# Mutating a nanobody against a translation initiation factor

The target is a translation initiation factor from the Bacteroidota/Chlorobiota group, or possibly one domain of it.

Target sequence: MVSKSHLDAMVTLKVRFEKKGRRGKGVTVVSGFHHTREDLESLARKLKSTCGAGGTVKNETIEIQGDHREKVKALLADMGFNVGK

Starting nanobody, numbered sequentially rather than by an antibody scheme: QVQLQESGGGLVQPGGSLRLSCAASGSIFRIFAMGWYRQAPGKQREQVATITSGGYTEYADSVKGRFTISRDNAKNTVYLQMNSLKPEDTAVYYCNANVLDRSGRFYRSWGQGTQVTVSS

The predicted pose of the binder on its target:
Amino acid sequence: MVSKSHLDAMVTLKVRFEKKGRRGKGVTVVSGFHHTREDLESLARKLKSTCGAGGTVKNETIEIQGDHREKVKALLADMGFNVGK
Amino acid sequence: QVQLQESGGGLVQPGGSLRLSCAASGSIFRIFAMGWYRQAPGKQREQVATITSGGYTEYADSVKGRFTISRDNAKNTVYLQMNSLKPEDTAVYYCNANVLDRSGRFYRSWGQGTQVTVSS
């Protein structure tokens, strides 16, 4: 039953969706990083590939085109990150 | 596979100091974070200190002001300077890292642990 990696409490990431316009467009945004740009780029590549979507590293966030919140949360947790909420 | 090797544990008197080291080796592409955790007999393993690749640190309340985590990115090594040690710091101390290996796998790797005993 050890149901979560409470031993992974390095930082808590947040995953949200930012709606853009009326056409249902938007981006999934991952924030809360305190990592190097290079590390964020590596993580972004994995997230984009898994979601089958475009995306970018912007400031200290990763943006993935579309609403992929649940898949992104699951993948980040599987990678050993703490994900909020 | 990435392996972590701790060193620097031992027996010390209350009020004393120890410096733990943990070196990561193997098929490392990136290490996102490293940290120290500890487990005393009959207790759950707990976070002691962590540091991200960007240098952000976090400490358990029980060690703030006494312990300092630092990192040498060139050596893939993390350190824990432990000052003003107390008997309640007695535990096995484990190193941990969030790793991206060269085969593209993301995971947490753990060391084998090093014993720290604070006793008269």
């Amino acid at each position: 039953m050890v149901s979560k990696s409470h031993l992974d409490a390095m930082v808590t990431l947040k995953v949200r969706f930012e709606k853009k316009g009326r056409r249902g467009k938007g981006v999934t945004v991952v924030s809360g990083f305190h990592h190097t740009r290079e590390d964020l780029e590596s993580l972004a590549r994995k997230l984009k590939s898994t979601c089958g979507a475009g995306g970018t590293v912007k400031n200290e966030t990763i943006e993935i085109q579309g609403d992929h919140r649940e898949k992104v949360k699951a993948l980040l947790a599987d990678m050993g990150f703490n994900v909020g909420k | 596979q990435v392996q972590l090797q701790e060193s620097g544990g031992g027996l010390v008197q209350p009020g004393g100091s120890l410096r733990l080291s943990c070196a990561a080796s193997g098929s490392i592409f990136r290490i996102f974070a490293m940290g120290w955790y500890r487990q005393a007999p009959g207790k759950q393993r707990e976070q002691v200190a962590t540091i991200t690749s960007g240098g952000y640190t976090e400490y358990a309340d029980s060690v703030k002001g006494r312990f300092t985590i630092s990192r040498d990115n060139a050596k893939n090594t993390v350190y824990l300077q432990m000052n003003s040690l107390k008997p309640e710091d007695t535990a096995v101390y484990y190193c941990n890292a969030n790793v991206l290996d060269r085969s593209g796998r993301f995971y947490r790797s753990w060391g084998q642990g090093t014993q720290v005993t604070v006793s008269s």

Every structure and binding change here is a computer model's prediction, not an experimental observation.

## CDR2 and the target's H34 loop

The first mutation is G54→R, in the nanobody's CDR2, where the glycine makes a backbone-to-backbone hydrogen bond with the target's H34. With G54→R in place, predicted binding is stronger than for the starting design, so the arginine is kept. It lies against the target's H34, H35 and T36 and forms a salt bridge with its E60, although a bridge between the nanobody's R108 and the target's D8 disappears. Glycine has no side chain to offer, while arginine is long enough to run along the loop and deliver a positive charge to an acid, which probably explains the gain.

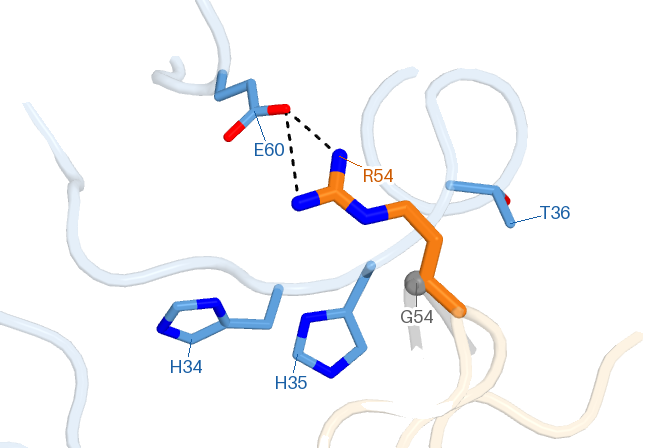
G54→R with the target's H34, H35, T36 and E60, showing the old side chain in gray, the new one in orange and target residues in blue. Only one of the repeated predictions is pictured each time, with dashes for its possible hydrogen bonds; only those that persist from model to model count as bonds in the text.

Y56→A shortens a nearby CDR2 tyrosine that rests on the target's V11 and H34. For Y56→A, predicted binding is far lower, and the tyrosine stays. The model cannot place this mutant on the target with confidence. A broad aromatic ring can cover a valine and a histidine together, and alanine's methyl group is presumably too small to do so.

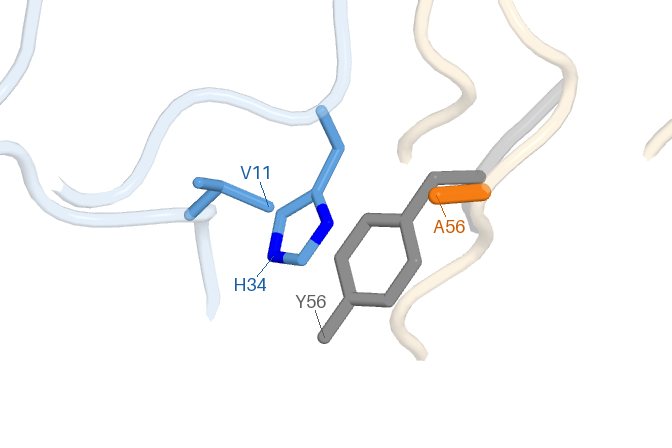
Y56→A with the target's V11 and H34.

## Around the helix that carries D39 and K46

In CDR3, F106→D replaces a phenylalanine that sits against the target's L43, K46 and M79. The modelled interaction of the F106→D mutant loses strength against the best design so far, and the mutation is dropped. The aspartate still touches M79 and forms a salt bridge with K46, and the nanobody's F32 gains a backbone hydrogen bond to the target's H35. But the contact with L43 is gone. An exposed charge pair seems to repay only part of what a ring gains by covering hydrophobic side chains.

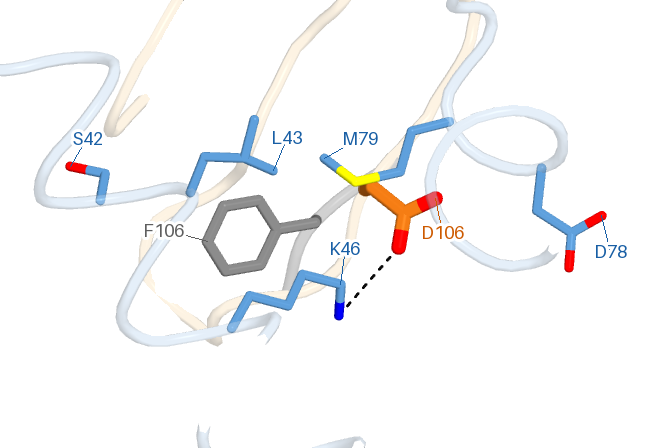
F106→D with the target's S42, L43, K46, D78 and M79.

S53→I changes a CDR2 serine that hydrogen-bonds to the target's D39 and to the backbone of its T36. Once S53→I is in the sequence, affinity is expected to be much lower, so the serine remains. No reliable binding arrangement emerges for the mutant. Isoleucine has no hydroxyl to make those bonds, and its branched hydrocarbon probably crowds a spot suited to something small and polar.

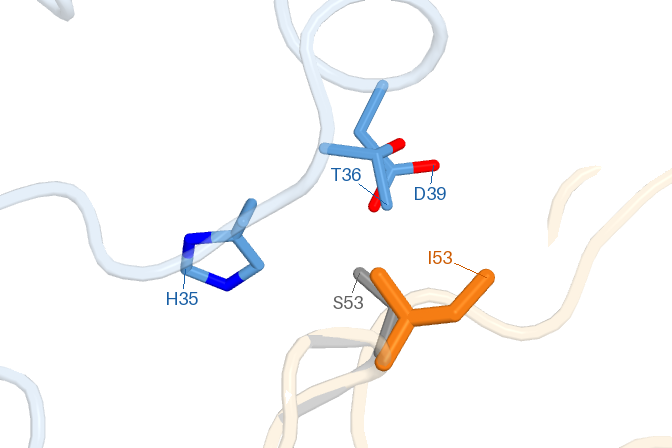
S53→I laid onto the earlier design's pose, with the target's H35, T36 and D39.

## CDR1 and CDR2 near the target's acidic residues

R54→W swaps out the CDR2 arginine that lines the target's H34, H35 and T36 and pairs with its E60. With R54→W in place, computed binding is far weaker than for the best design so far, which keeps its arginine. The model is unsure where this mutant would sit. Tryptophan cannot form the salt bridge, but neither could the original glycine, so its rigid bulk may also fit poorly against the loop.

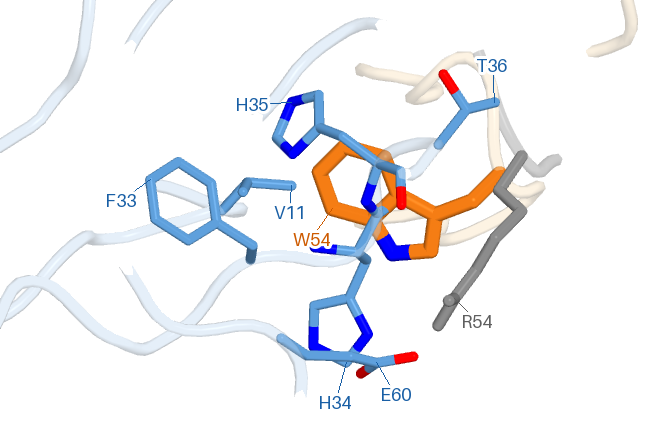
R54→W laid onto the earlier design's pose, with the target's V11, F33, H34, H35, T36 and E60.

R30→Y alters a CDR1 arginine that leans on the target's E38, forms a salt bridge with D39 and hydrogen-bonds to S42. For R30→Y, predicted binding is much lower, and the mutation is discarded. Here too there is no trustworthy model of the complex. This part of the helix is acidic, and a neutral, stiffer tyrosine probably cannot stand in for a flexible, positively charged side chain.

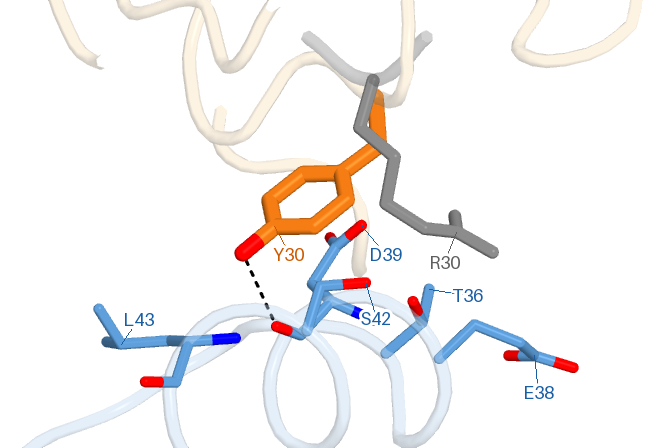
R30→Y with the target's T36, E38, D39, S42 and L43.

R54→D reverses the charge of the CDR2 arginine that reaches along the target's H34 loop to E60. The R54→D mutant's predicted interaction loses strength against the best design so far, so the arginine stays again. Aspartate still touches the target's H34 and H35, but it misses T36 and cannot pair with E60. Taken together, the variants suggest that this position tolerates a small residue, suffers from a bulky ring and does best with a long positive side chain.

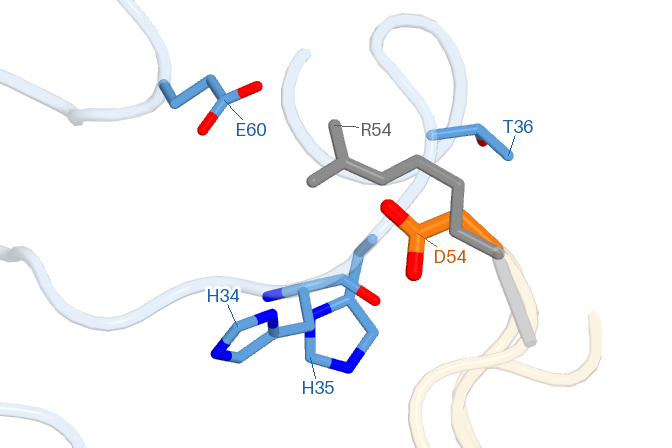
R54→D with the target's H34, H35, T36 and E60.

F29→D changes a CDR1 phenylalanine that only grazes the target's S42. Once F29→D is in the sequence, predicted affinity is much higher, and the aspartate is carried forward alongside R54. It makes no lasting contact with the target. Its neighbor R30 trades a hydrogen bond to the target's S42 for one to T36, and the nanobody's T50 loses touch with the target's M10. These contacts do not explain so large a gain, though the mutation might act indirectly by changing how CDR1 sits.

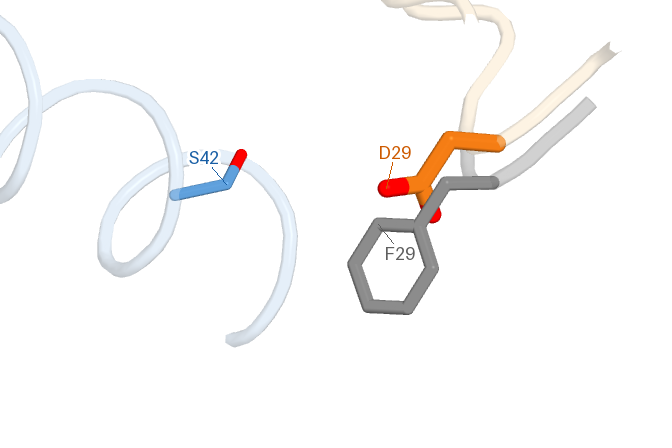
F29→D with the target's S42.

## CDR3 against the target's helices

F106→G removes the CDR3 side chain that covers the target's L43, K46 and M79. With F106→G in place, modelled binding is far weaker than for the best design so far, and the phenylalanine is retained. Glycine only brushes the target's L75, D78 and M79. Other contacts shift as well: the nanobody's F32 picks up M79, while its R30 lets go of T36 and E38, and its Y56 of V11. The likely cost is an uncovered hydrophobic patch, perhaps along with a floppier loop.

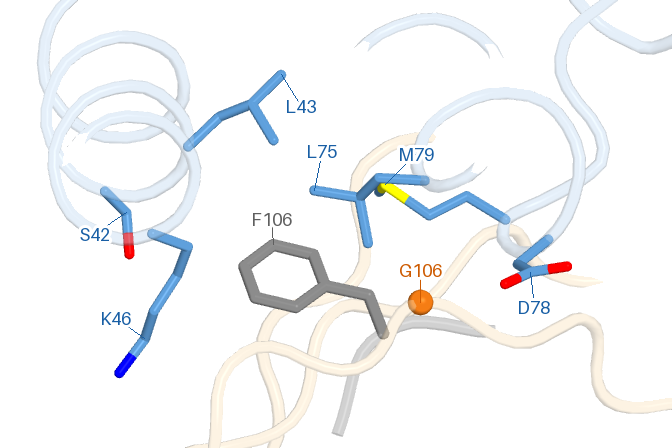
F106→G with the target's S42, L43, K46, L75, D78 and M79.

F106→W puts a larger ring at the same site, where phenylalanine meets the target's L43, K46 and M79. For F106→W, computed binding is far lower, so this mutation is also left behind. Tryptophan keeps L43 and M79 and reaches the target's S42 and F81, but it loses K46, and the nanobody's R30 loses its hydrogen bond to T36. The bigger ring apparently has to sit differently, and touching new residues does not make up for a poorer fit.

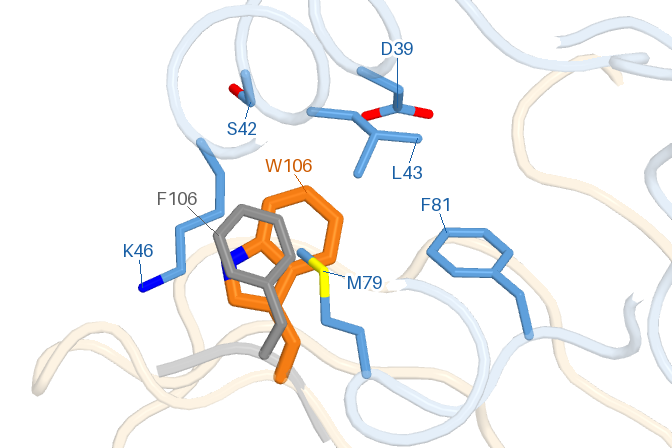
F106→W with the target's D39, S42, L43, K46, M79 and F81.

L100→K replaces a CDR3 leucine that makes only glancing contact with the target's S42. The L100→K mutant's predicted interaction gains strength over the best design so far, and the lysine joins D29 and R54. It hydrogen-bonds to S42, while the nanobody's R30 gives up its bond to T36. A polar tip probably suits the serine better than leucine's hydrocarbon does. The lysine also comes close to the target's positively charged R45, so the benefit is unlikely to come from a charge match there.

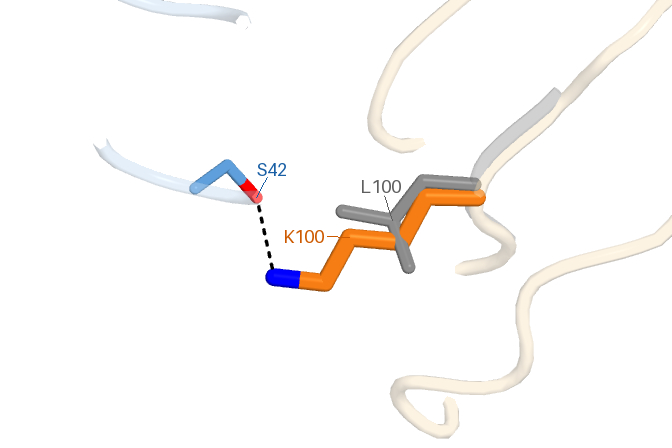
L100→K with the target's S42.

F106→S puts a small polar residue in place of the CDR3 ring lying on the target's L43, K46 and M79. Once F106→S is in the sequence, expected affinity is much lower, and the phenylalanine stays. The model finds no convincing way to dock this mutant. Like glycine, serine is probably too small to cover the patch. Aspartate's milder loss may reflect its salt bridge to K46, which glycine, serine and tryptophan cannot make.

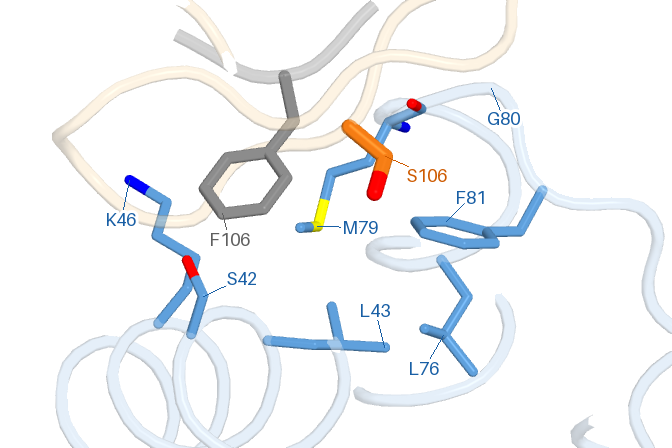
F106→S laid onto the earlier design's pose, with the target's S42, L43, K46, L76, M79, G80 and F81.

## CDR2 near the target's M10 and V11

T52→I changes a CDR2 threonine that nestles against the target's V11, H34 and H35 and hydrogen-bonds to the H34 backbone. With T52→I in place, predicted binding is weaker than for the best design so far, so the threonine is kept. Isoleucine still touches both histidines, and the nanobody's F32 gains contact with H35. However, the hydrogen bond is lost, and neither position 52 nor the nanobody's E58 now rests on V11. Both side chains branch in the same place, so threonine's hydroxyl and smaller size are the likely advantages.

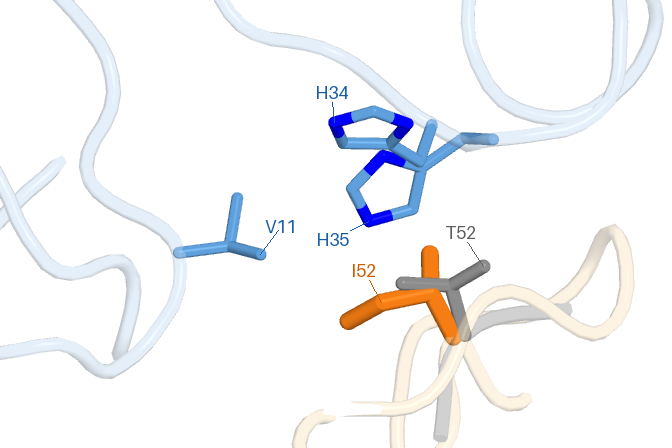
T52→I with the target's V11, H34 and H35.

Y59→E replaces a CDR2 tyrosine that just skims the target's M10. For Y59→E, modelled binding holds about steady, and the mutation is not adopted. Glutamate hardly touches M10 either, and the neighboring E58 loses its packing against the target's V11 at no clear cost. This side chain seems too peripheral for its chemistry to matter much.

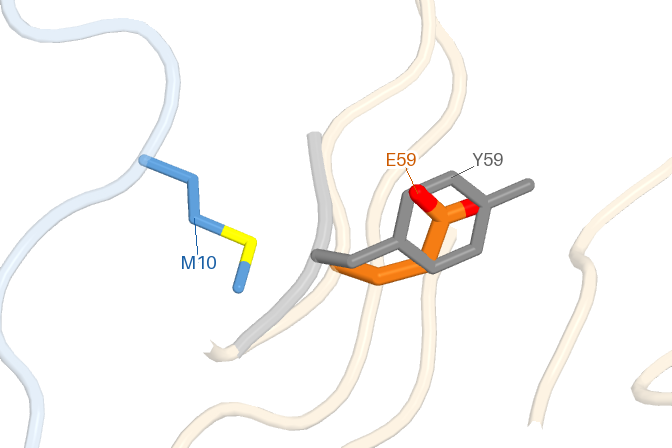
Y59→E with the target's M10.

## CDR3 along the target's G80 loop

N98→D alters a CDR3 asparagine that hydrogen-bonds to the backbone of the target's M79 and lies against G80 and F81. The N98→D mutant is predicted to lose a great deal of strength against the best design so far, and the asparagine remains. Only a faint contact with G80 survives. The two side chains have almost the same shape, but asparagine can donate a hydrogen bond to a backbone carbonyl and charged aspartate cannot. Holding a negative charge against this surface probably adds to the cost.

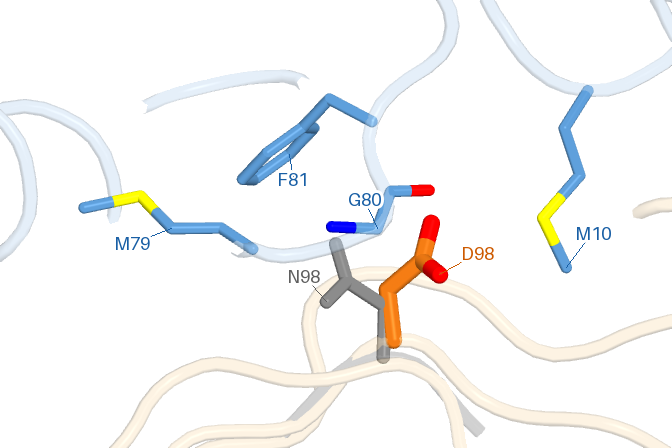
N98→D with the target's M10, M79, G80 and F81.

R108→T shortens a CDR3 arginine that rests on the target's G80 and hydrogen-bonds to its backbone. Once R108→T is in the sequence, predicted affinity is lower, and the mutation is set aside. Threonine touches the target's S5 instead. The nanobody's N98 also loses its packing on G80, and its E58 loses both packing and a hydrogen bond with the target's V11. Arginine's reach probably helps hold CDR3 against this loop, with effects that extend across the interface.

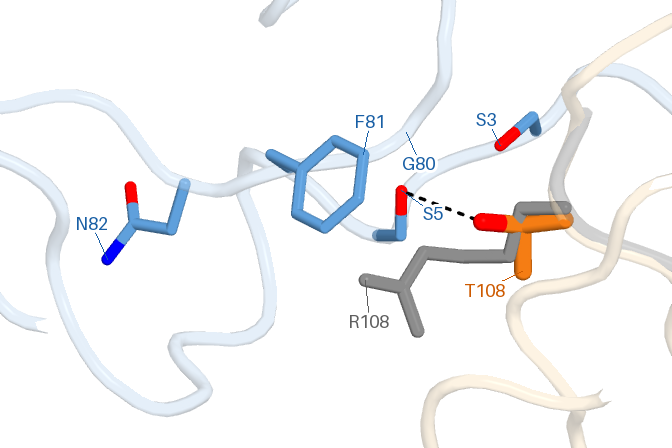
R108→T with the target's S3, S5, G80, F81 and N82.

## The design as a whole

The best design overall carries F29→D, G54→R and L100→K. It is predicted to bind far more strongly than the starting nanobody, and the model is confident about its interface.

Final sequence: QVQLQESGGGLVQPGGSLRLSCAASGSIDRIFAMGWYRQAPGKQREQVATITSRGYTEYADSVKGRFTISRDNAKNTVYLQMNSLKPEDTAVYYCNANVKDRSGRFYRSWGQGTQVTVSS

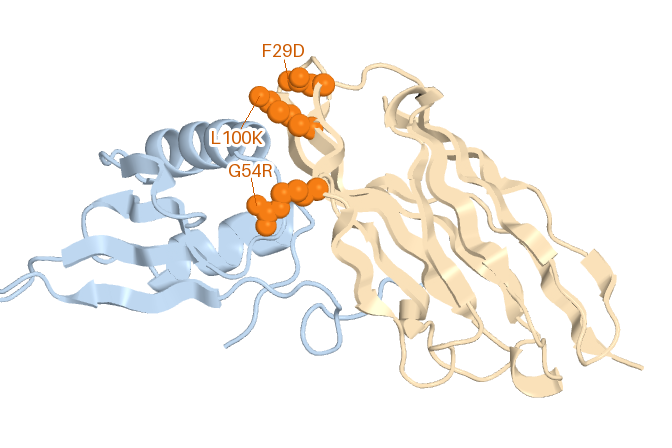
The whole final complex, with the target in pale blue, the nanobody in pale orange and the side chains that differ from the start as orange spheres.

## What this target wants from a binder

Along the target's H34 loop, the predictions favor small hydroxyl-bearing side chains at nanobody positions 52 and 53, where isoleucine is best avoided. They also favor an aromatic ring at 56, covering the target's V11 and H34, over a small residue.

The target's acids favor long, positive partners: arginine at nanobody position 30 for D39, and at 54 for E60. Aromatic replacements fare very poorly at both, and an acid at 54 also costs predicted affinity.

In CDR3, the predictions favor phenylalanine at 106 for the target's L43, K46 and M79, ahead of the smaller, larger and acidic alternatives tried. The target's backbone at M79 and G80 is best served by hydrogen-bond donors, asparagine at 98 and arginine at 108. Avoid an acid at the former and a short side chain at the latter.

The room for change lies where the starting side chains do little. The predictions favor aspartate at nanobody position 29, for reasons the contacts leave unclear, and lysine at 100, within reach of the target's S42. At 59, tyrosine and glutamate serve about equally well.